# Fitting a nanobody to an acidic protein surface

How does a binder cover a surface rich in carboxylates, when stripping water from them is so costly? This site on a DUF3846 domain-containing protein from Erysipelotrichaceae poses that problem, mixing glutamates and aspartates with hydrophobic side chains.

Target sequence: MKEEKIKVLVVEPQKKPRVEVIENTLDAKREIVQGEIELVELSDTADLICNEEGKYIGLEANRRFGNDVLVGTFLIVGSDGSEDFCSLSEEDIALYMERFGQIEDLKQEDIPEICYKIYGFE

Starting nanobody: EVQLVESGGGLVQPGGSLRLSCAASGGTRRIYAMGWFRQAPGKEREFVAAIDLIKGRTAYADSVKGRFTISADNSKNTAYLQMNSLKPEDTAVYYCAKLSGLGGVDWGQGTLVTVSS

Co-folded model of the target and the binder:
Amino acid sequence: MKEEKIKVLVVEPQKKPRVEVIENTLDAKREIVQGEIELVELSDTADLICNEEGKYIGLEANRRFGNDVLVGTFLIVGSDGSEDFCSLSEEDIALYMERFGQIEDLKQEDIPEICYKIYGFE
Amino acid sequence: EVQLVESGGGLVQPGGSLRLSCAASGGTRRIYAMGWFRQAPGKEREFVAAIDLIKGRTAYADSVKGRFTISADNSKNTAYLQMNSLKPEDTAVYYCAKLSGLGGVDWGQGTLVTVSS
């Protein structure tokens, strides 16, 4: 049975990450990222969710991510790679609070023209 | 924990074609992205192609655009690289990769492709 509500990390541009409890529904996730979602594996236990078209619609630069820049609000959720998402563990909350805790001074020109979310391999 | 096994490499004449396969097994997570890299003798490993298994988006190195096509079969956890119009410069060991965020890569052991007369 999937959790009805999950503890997640929400990262808005120009703000420190915060912990939130949200409905564990696709609509709740869409509302947070303000559009259709894109999924990125972070670890065996966590995924990142962001706006699929964020760069195309011009969302604000948020955080560096490998060789890319995440735009708009994104969230981090617990996951084992199955179809259901779950709450983040306290260890993952601490880890990603630290990883995304620094508000970065990013400008539109710092955003790569094409989002290669799966290509942080350099 | 995930294991990647490449197949389909071999010797081919310039202008020929090969199809590489990469089967993923042994992991517990659904795989979101896979790719192909290659390494020629004396050179650094370089990106060839990648595919997002959820949305189907693809990306290619400029040197292979129009000649190589990456595809996947999610029901088999398998990625494919169709290589057409092969050139001697394409000679390399081709590595399958499982891609994750923040630059995470799990590598296969490689399959040799030789393009020579």

Every structure and binding outcome here comes from computation, and none from experiment. Numbering runs sequentially along each chain, without an antibody scheme. All changes are in the nanobody, and each mutant is compared with the parent sequence, meaning the best design so far.

## The binding loops and the target's acidic strand

What follows from changing T to N at position 28 and Y to L at position 32? T28 grazes target D80, while Y32 rests against target L39, V40, E41 and D47 and hydrogen bonds to D47.

Prediction: Computed binding goes down, and the parent sequence stays. The mutant has no reliable pose. Leucine lacks tyrosine's ring and hydroxyl, a plausible cause, though the two changes are not separated.

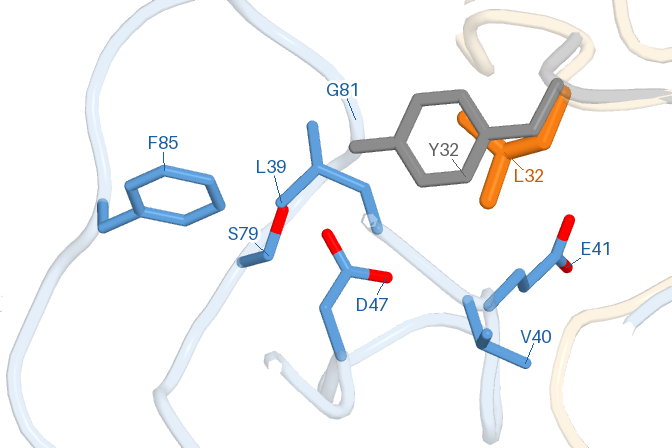
Y to L at position 32, overlaid on the parent pose, with the old side chain gray, the new one orange and target residues including L39, E41 and D47 blue. The close-ups each come from a single predicted structure, whose polar contacts are dashed; the discussion ignores those that don't recur across predictions.

What about K to R at position 55 with S to T at position 100? K55 forms a salt bridge with target E52 and a hydrogen bond to the target's I37 backbone. S100 lies against target E41.

Prediction: The pair is predicted to impair binding and is dropped. The model cannot place this mutant with confidence. Both changes look conservative, but arginine's broader tip or threonine's branch may fit poorly.

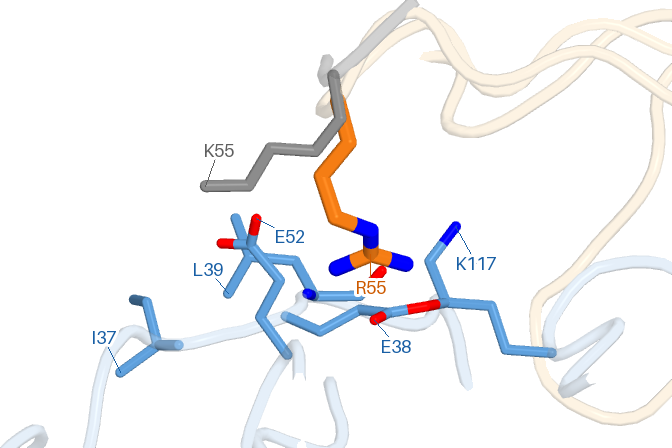
K to R at position 55, overlaid on the parent pose near target I37 and E52.

How does a CDR3 mutant fare with S to L at position 100, G to R at position 104 and V to A at position 105? S100 touches target E41, G104 has no steady partner, and V105 brushes target F121.

Prediction: Computed binding goes up sharply, and this mutant becomes the parent sequence. In a shifted pose, L100 lies against target E41 and shares a backbone hydrogen bond with it. R104 bonds to the E41 backbone too and meets target F65, while binder L102 gains target V40. Some contacts go, including the salt bridge from binder D52 to target K117. A better seat along the strand probably outweighs the losses, but no single change can take the credit.

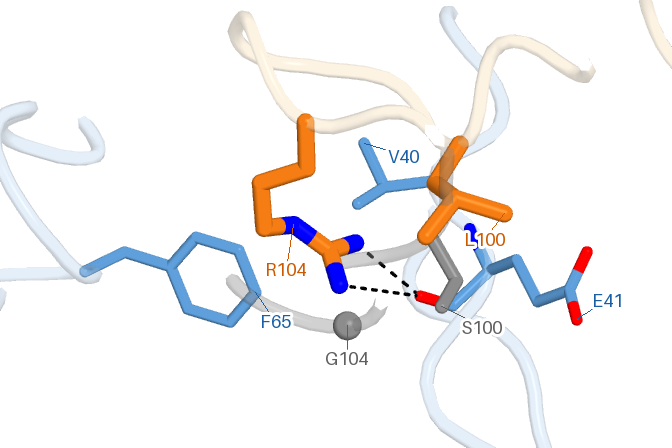
S to L at position 100 and G to R at position 104, with target V40, E41 and F65.

What does I to Y at position 54 do? This CDR2 isoleucine only just reaches target L39.

Prediction: The change is predicted to be neutral and is not kept. Y54 settles against target L39 and F85, and binder R30 gains contact with target G81. These added contacts do not explain the unchanged result.

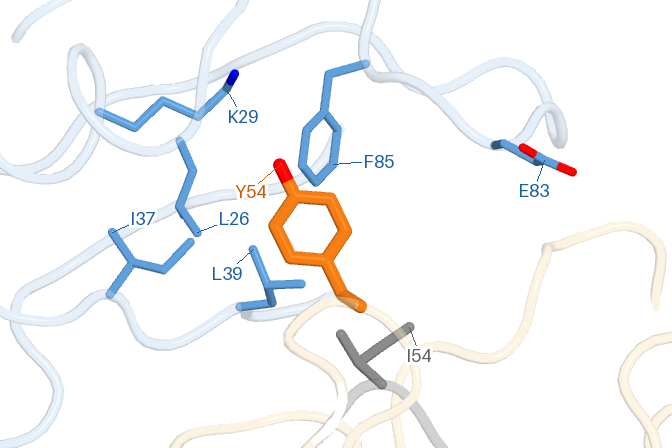
I to Y at position 54, with target I37, L39 and F85.

What happens with D to H at position 52, L to F at position 99 and L to Y at position 100? D52 now has no lasting contact, L99 touches target I118, and L100 holds target E41 through packing and a backbone bond.

Prediction: The combination is predicted to be strongly deleterious, so the parent sequence stands. No dependable pose emerges. Adjacent aromatic rings may crowd CDR3, although the histidine could also contribute.

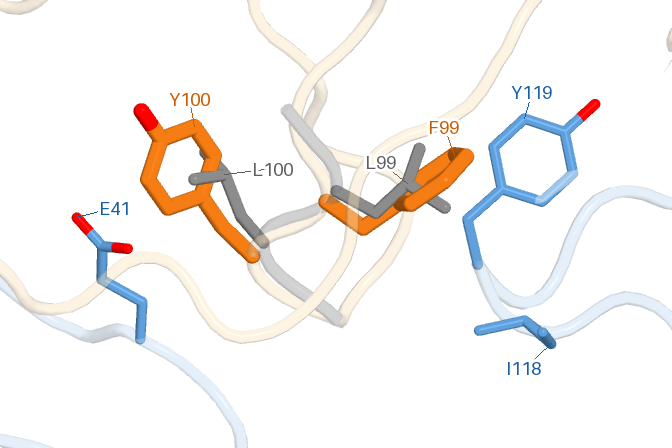
L to Y at position 100 and L to F at position 99, overlaid on the parent pose near target E41, I118 and Y119.

And G to L at position 101 with L to S at position 102? G101 skims target V40 and Y119, while L102 nestles against target V40, F65 and L70.

Prediction: Computed binding goes down steeply, and neither change is kept. The mutant's placement is uncertain. Serine probably covers the hydrophobic patch poorly, and leucine may not fit where glycine sits.

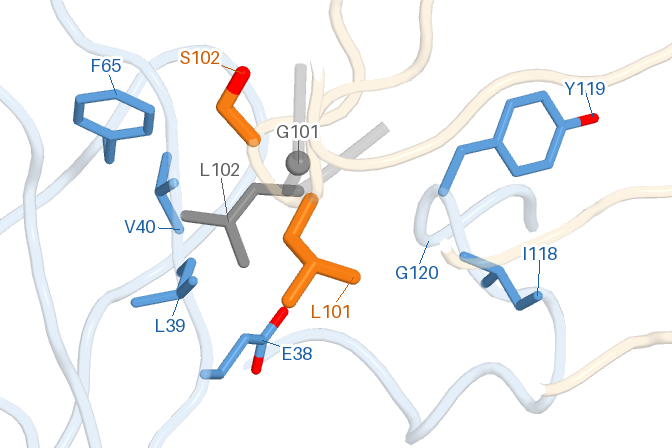
L to S at position 102 and G to L at position 101, overlaid on the parent pose near target V40, F65 and Y119.

## The acidic cluster and its neighboring contacts

What is the effect of R to Q at position 29? This CDR1 arginine forms salt bridges with target E41 and D47, touches target D44, and hydrogen bonds to the target backbone at S43 and A46.

Prediction: This single change is predicted to impair binding severely and is discarded. No convincing complex is modelled. Glutamine can donate hydrogen bonds but is shorter and uncharged, suggesting that the clustered carboxylates need a long, positive partner.

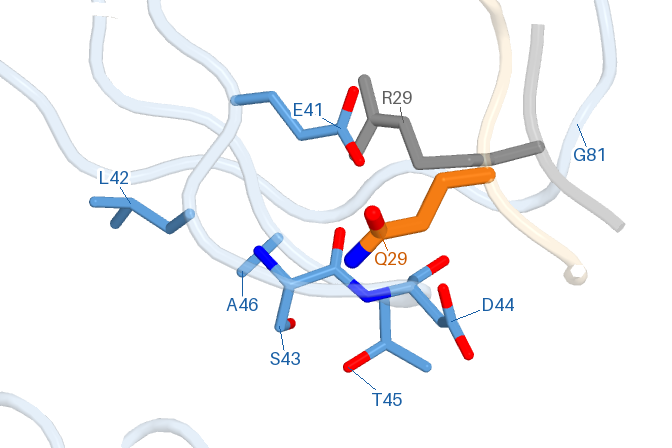
R to Q at position 29, overlaid on the parent pose near target E41, S43, D44 and A46.

How does the present parent sequence respond to K to R at position 55 with L to T at position 100? K55 still engages target E52 and the I37 backbone, and L100 lies along target E41.

Prediction: Computed binding goes far down, leaving the parent sequence in place. The pose is unresolved. R55 and T100 again appear together, so either or both could be responsible.

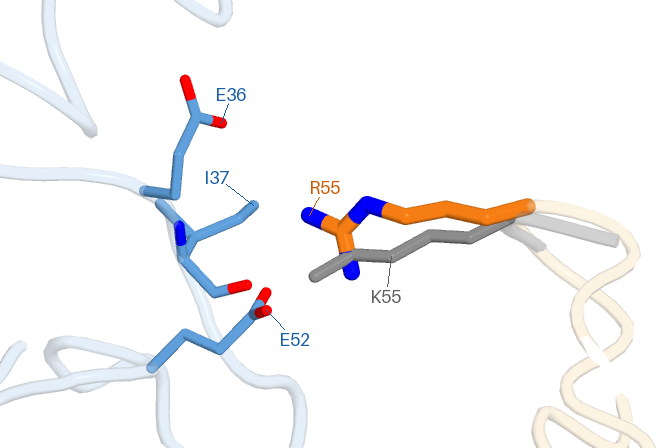
K to R at position 55, overlaid on the parent pose near target E36, I37 and E52.

What comes of R to F at position 30? This CDR1 arginine leans on E83 in a target loop.

Prediction: The change is predicted to be beneficial and joins the parent sequence. F30 covers target S82 and E83, and its backbone hydrogen bonds to that of target G81. Elsewhere, binder K55 gains contact with target E36, and the binder's L102 backbone bonds to target E38. The arginine has no salt bridge to give up, so a flat ring may simply suit this loop better.

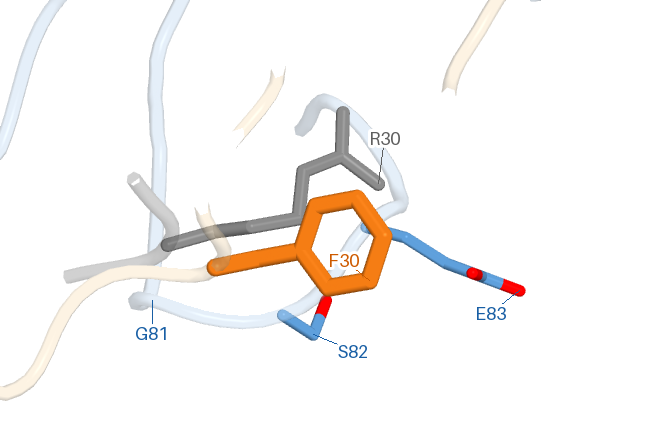
R to F at position 30, with target G81, S82 and E83.

What about R to G at position 29? Here R29 pairs with target E41 and D47, touches target D44, and hydrogen bonds to target S79 and the S43 backbone.

Prediction: Glycine is predicted to be highly deleterious, and arginine stays. The model finds no trustworthy arrangement. Removing the side chain presumably leaves the acidic cluster short of a countercharge and may loosen CDR1.

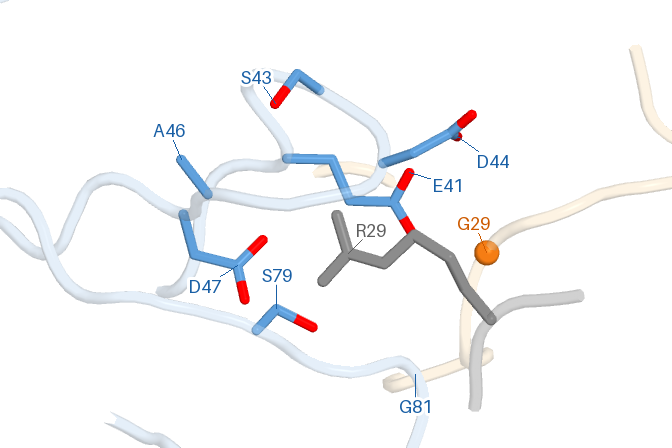
R to G at position 29, overlaid on the parent pose near target E41, D47 and S79.

How does a mutant fare with Y to G at position 32, L to S at position 99 and G to E at position 101? Y32 contacts target L39 and F85 and bonds to target D47. L99 touches target I118, and G101 skims the target strand from E38 to V40.

Prediction: Computed binding goes down heavily, and all three changes are dropped. With no secure pose, the cause is an inference: two packing side chains shrink while a negative charge arrives beside an acidic strand.

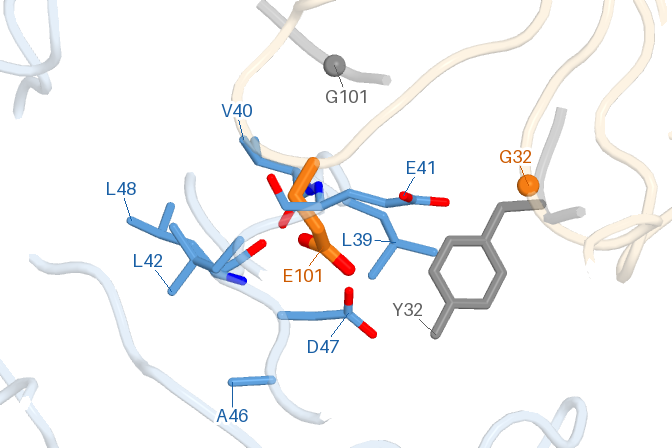
G to E at position 101 and Y to G at position 32, overlaid on the parent pose near target L39, V40, E41 and D47.

What follows from R to L at position 29 with R to H at position 57? R29 sits among target E41, D44 and D47. R57, in CDR2, forms a salt bridge with target E52 and touches target F121 and E122.

Prediction: Together they are predicted to impair binding greatly, and the parent sequence is unchanged. The complex cannot be modelled confidently. Leucine is uncharged and histidine mostly so, which probably costs salt bridges at two separate spots.

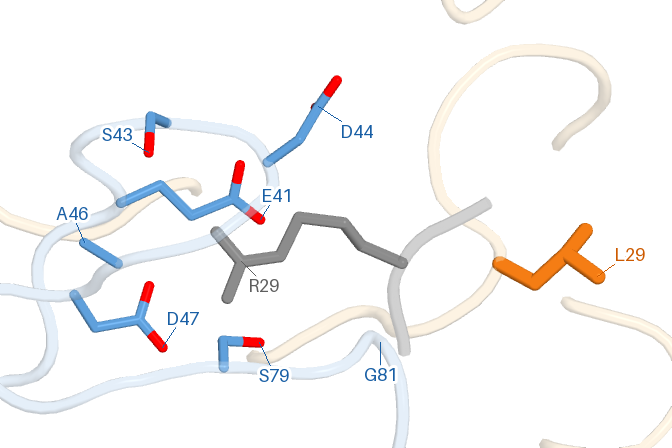
R to L at position 29, overlaid on the parent pose near target E41, D44 and D47.

And R to K at position 29 with A to E at position 50? R29 bridges target E41 and D47, while A50, in CDR2, rests against target I118 and F121.

Prediction: The pair is predicted to improve binding, giving a new parent sequence. K29 keeps the salt bridge to target D47 and the bonds to target S79 and the S43 backbone, and touches E41 without a salt bridge. E50 has no stable partner. Binder F30 loses its bond to target G81, and binder D52 and I54 lose contact with target F121 and L39, respectively. Retained charge likely explains why lysine is tolerated, but the contacts do not explain the gain, and neither change is tested alone.

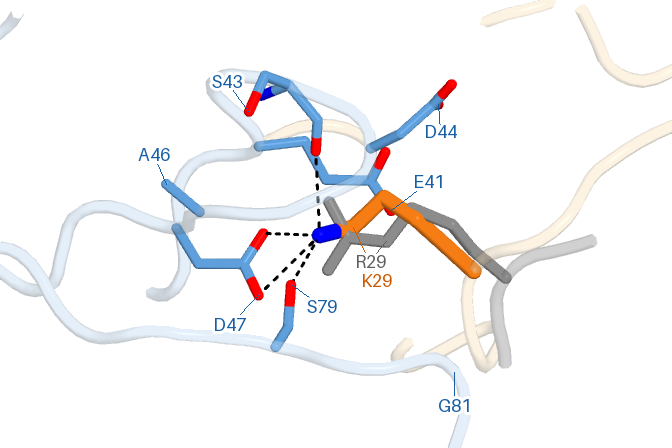
R to K at position 29, with target E41, S43, D47 and S79.

## The CDR1 rim and the CDR3 strand contact

What happens with F to I at position 30, L to Y at position 100 and G to P at position 101? F30 covers target S82 and E83, L100 pairs its backbone with target E41, and G101 lightly touches target E38 to V40.

Prediction: Computed binding goes down sharply, and the mutant is set aside. It has no well-defined pose. Proline may distort the backbone beside the strand, though the other two changes could share the blame.

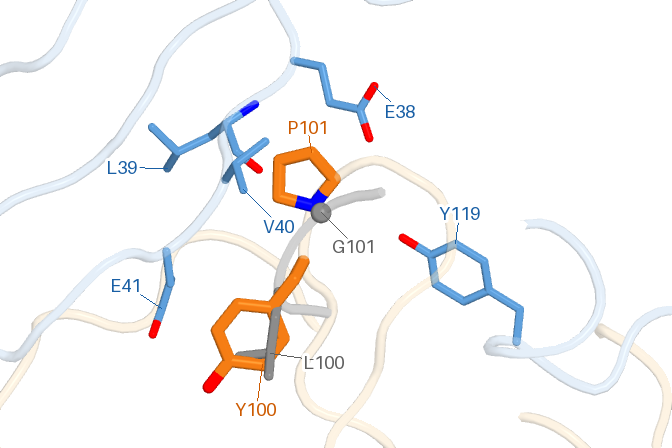
L to Y at position 100 and G to P at position 101, overlaid on the parent pose near target E38 to E41.

What does T to I at position 28 do? T28 makes only glancing contact with target D44 and G81.

Prediction: Computed binding holds about level, so threonine stays. I28 rests on target D44, and binder K29 gains a bond to the target's A46 backbone. Binder Y32 trades its hold on target D47 for bonds to the target backbone at S82 and E83. The gains and losses may cancel.

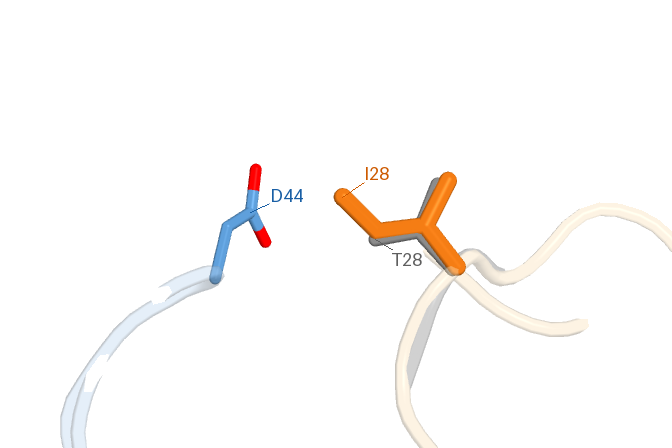
T to I at position 28, with target D44.

What is the effect of G to H at position 101? The glycine just brushes target E38, L39 and V40.

Prediction: Histidine is predicted to be severely deleterious, and glycine is retained. No credible pose results. This isolated change suggests that the position needs glycine's small size or backbone freedom, consistent with the mutants carrying leucine, glutamate or proline there.

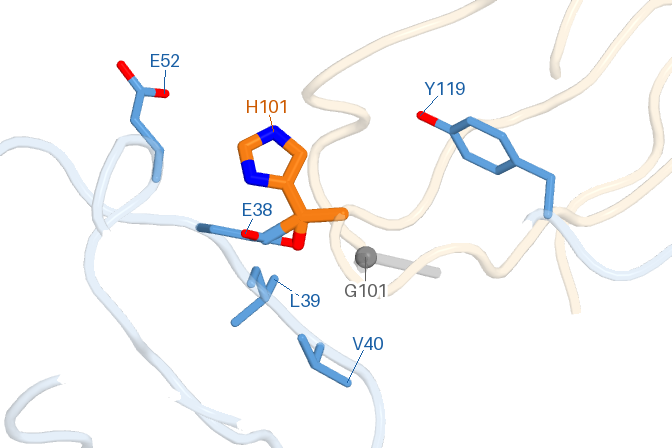
G to H at position 101, with target E38, L39, V40, E52 and Y119.

## The whole interface

The best design overall has far better computed binding than the start. It carries R to K at position 29, R to F at position 30, A to E at position 50, S to L at position 100, G to R at position 104 and V to A at position 105, and its interface is modelled with confidence.

Final sequence: EVQLVESGGGLVQPGGSLRLSCAASGGTKFIYAMGWFRQAPGKEREFVAEIDLIKGRTAYADSVKGRFTISADNSKNTAYLQMNSLKPEDTAVYYCAKLLGLGRADWGQGTLVTVSS

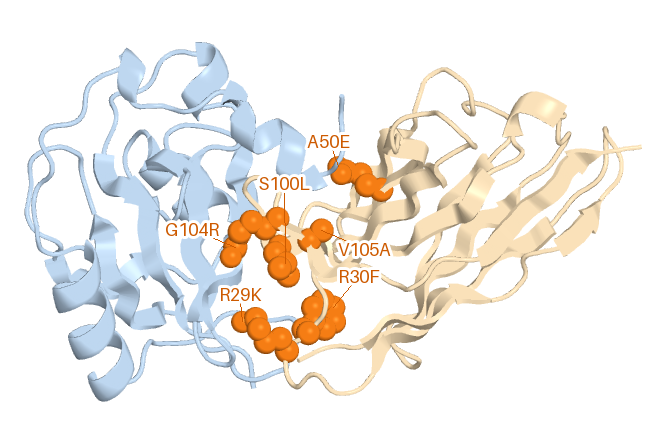
The final complex, with the target pale blue, the binder pale orange and side chains that differ from the start as orange spheres.

What does this target want from a binder? The predictions favor long, positive side chains facing its carboxylates, most clearly lysine or arginine at position 29 beside target D47. Binder K55 and R57 also pair with target E52, and binder K98 with target E41, though none is tested alone.

Around those charges, the predictions favor phenylalanine over arginine at position 30 and glycine at position 101. Combined changes lend less direct support to tyrosine at 32, leucine at 100 along target E41, and leucine at 102 with arginine at 104 over target F65. They argue against removing the charge at 29 or adding a side chain at 101 and, more tentatively, against shrinking 32 or 102, placing tyrosine at 100, or combining arginine at 55 with threonine at 100.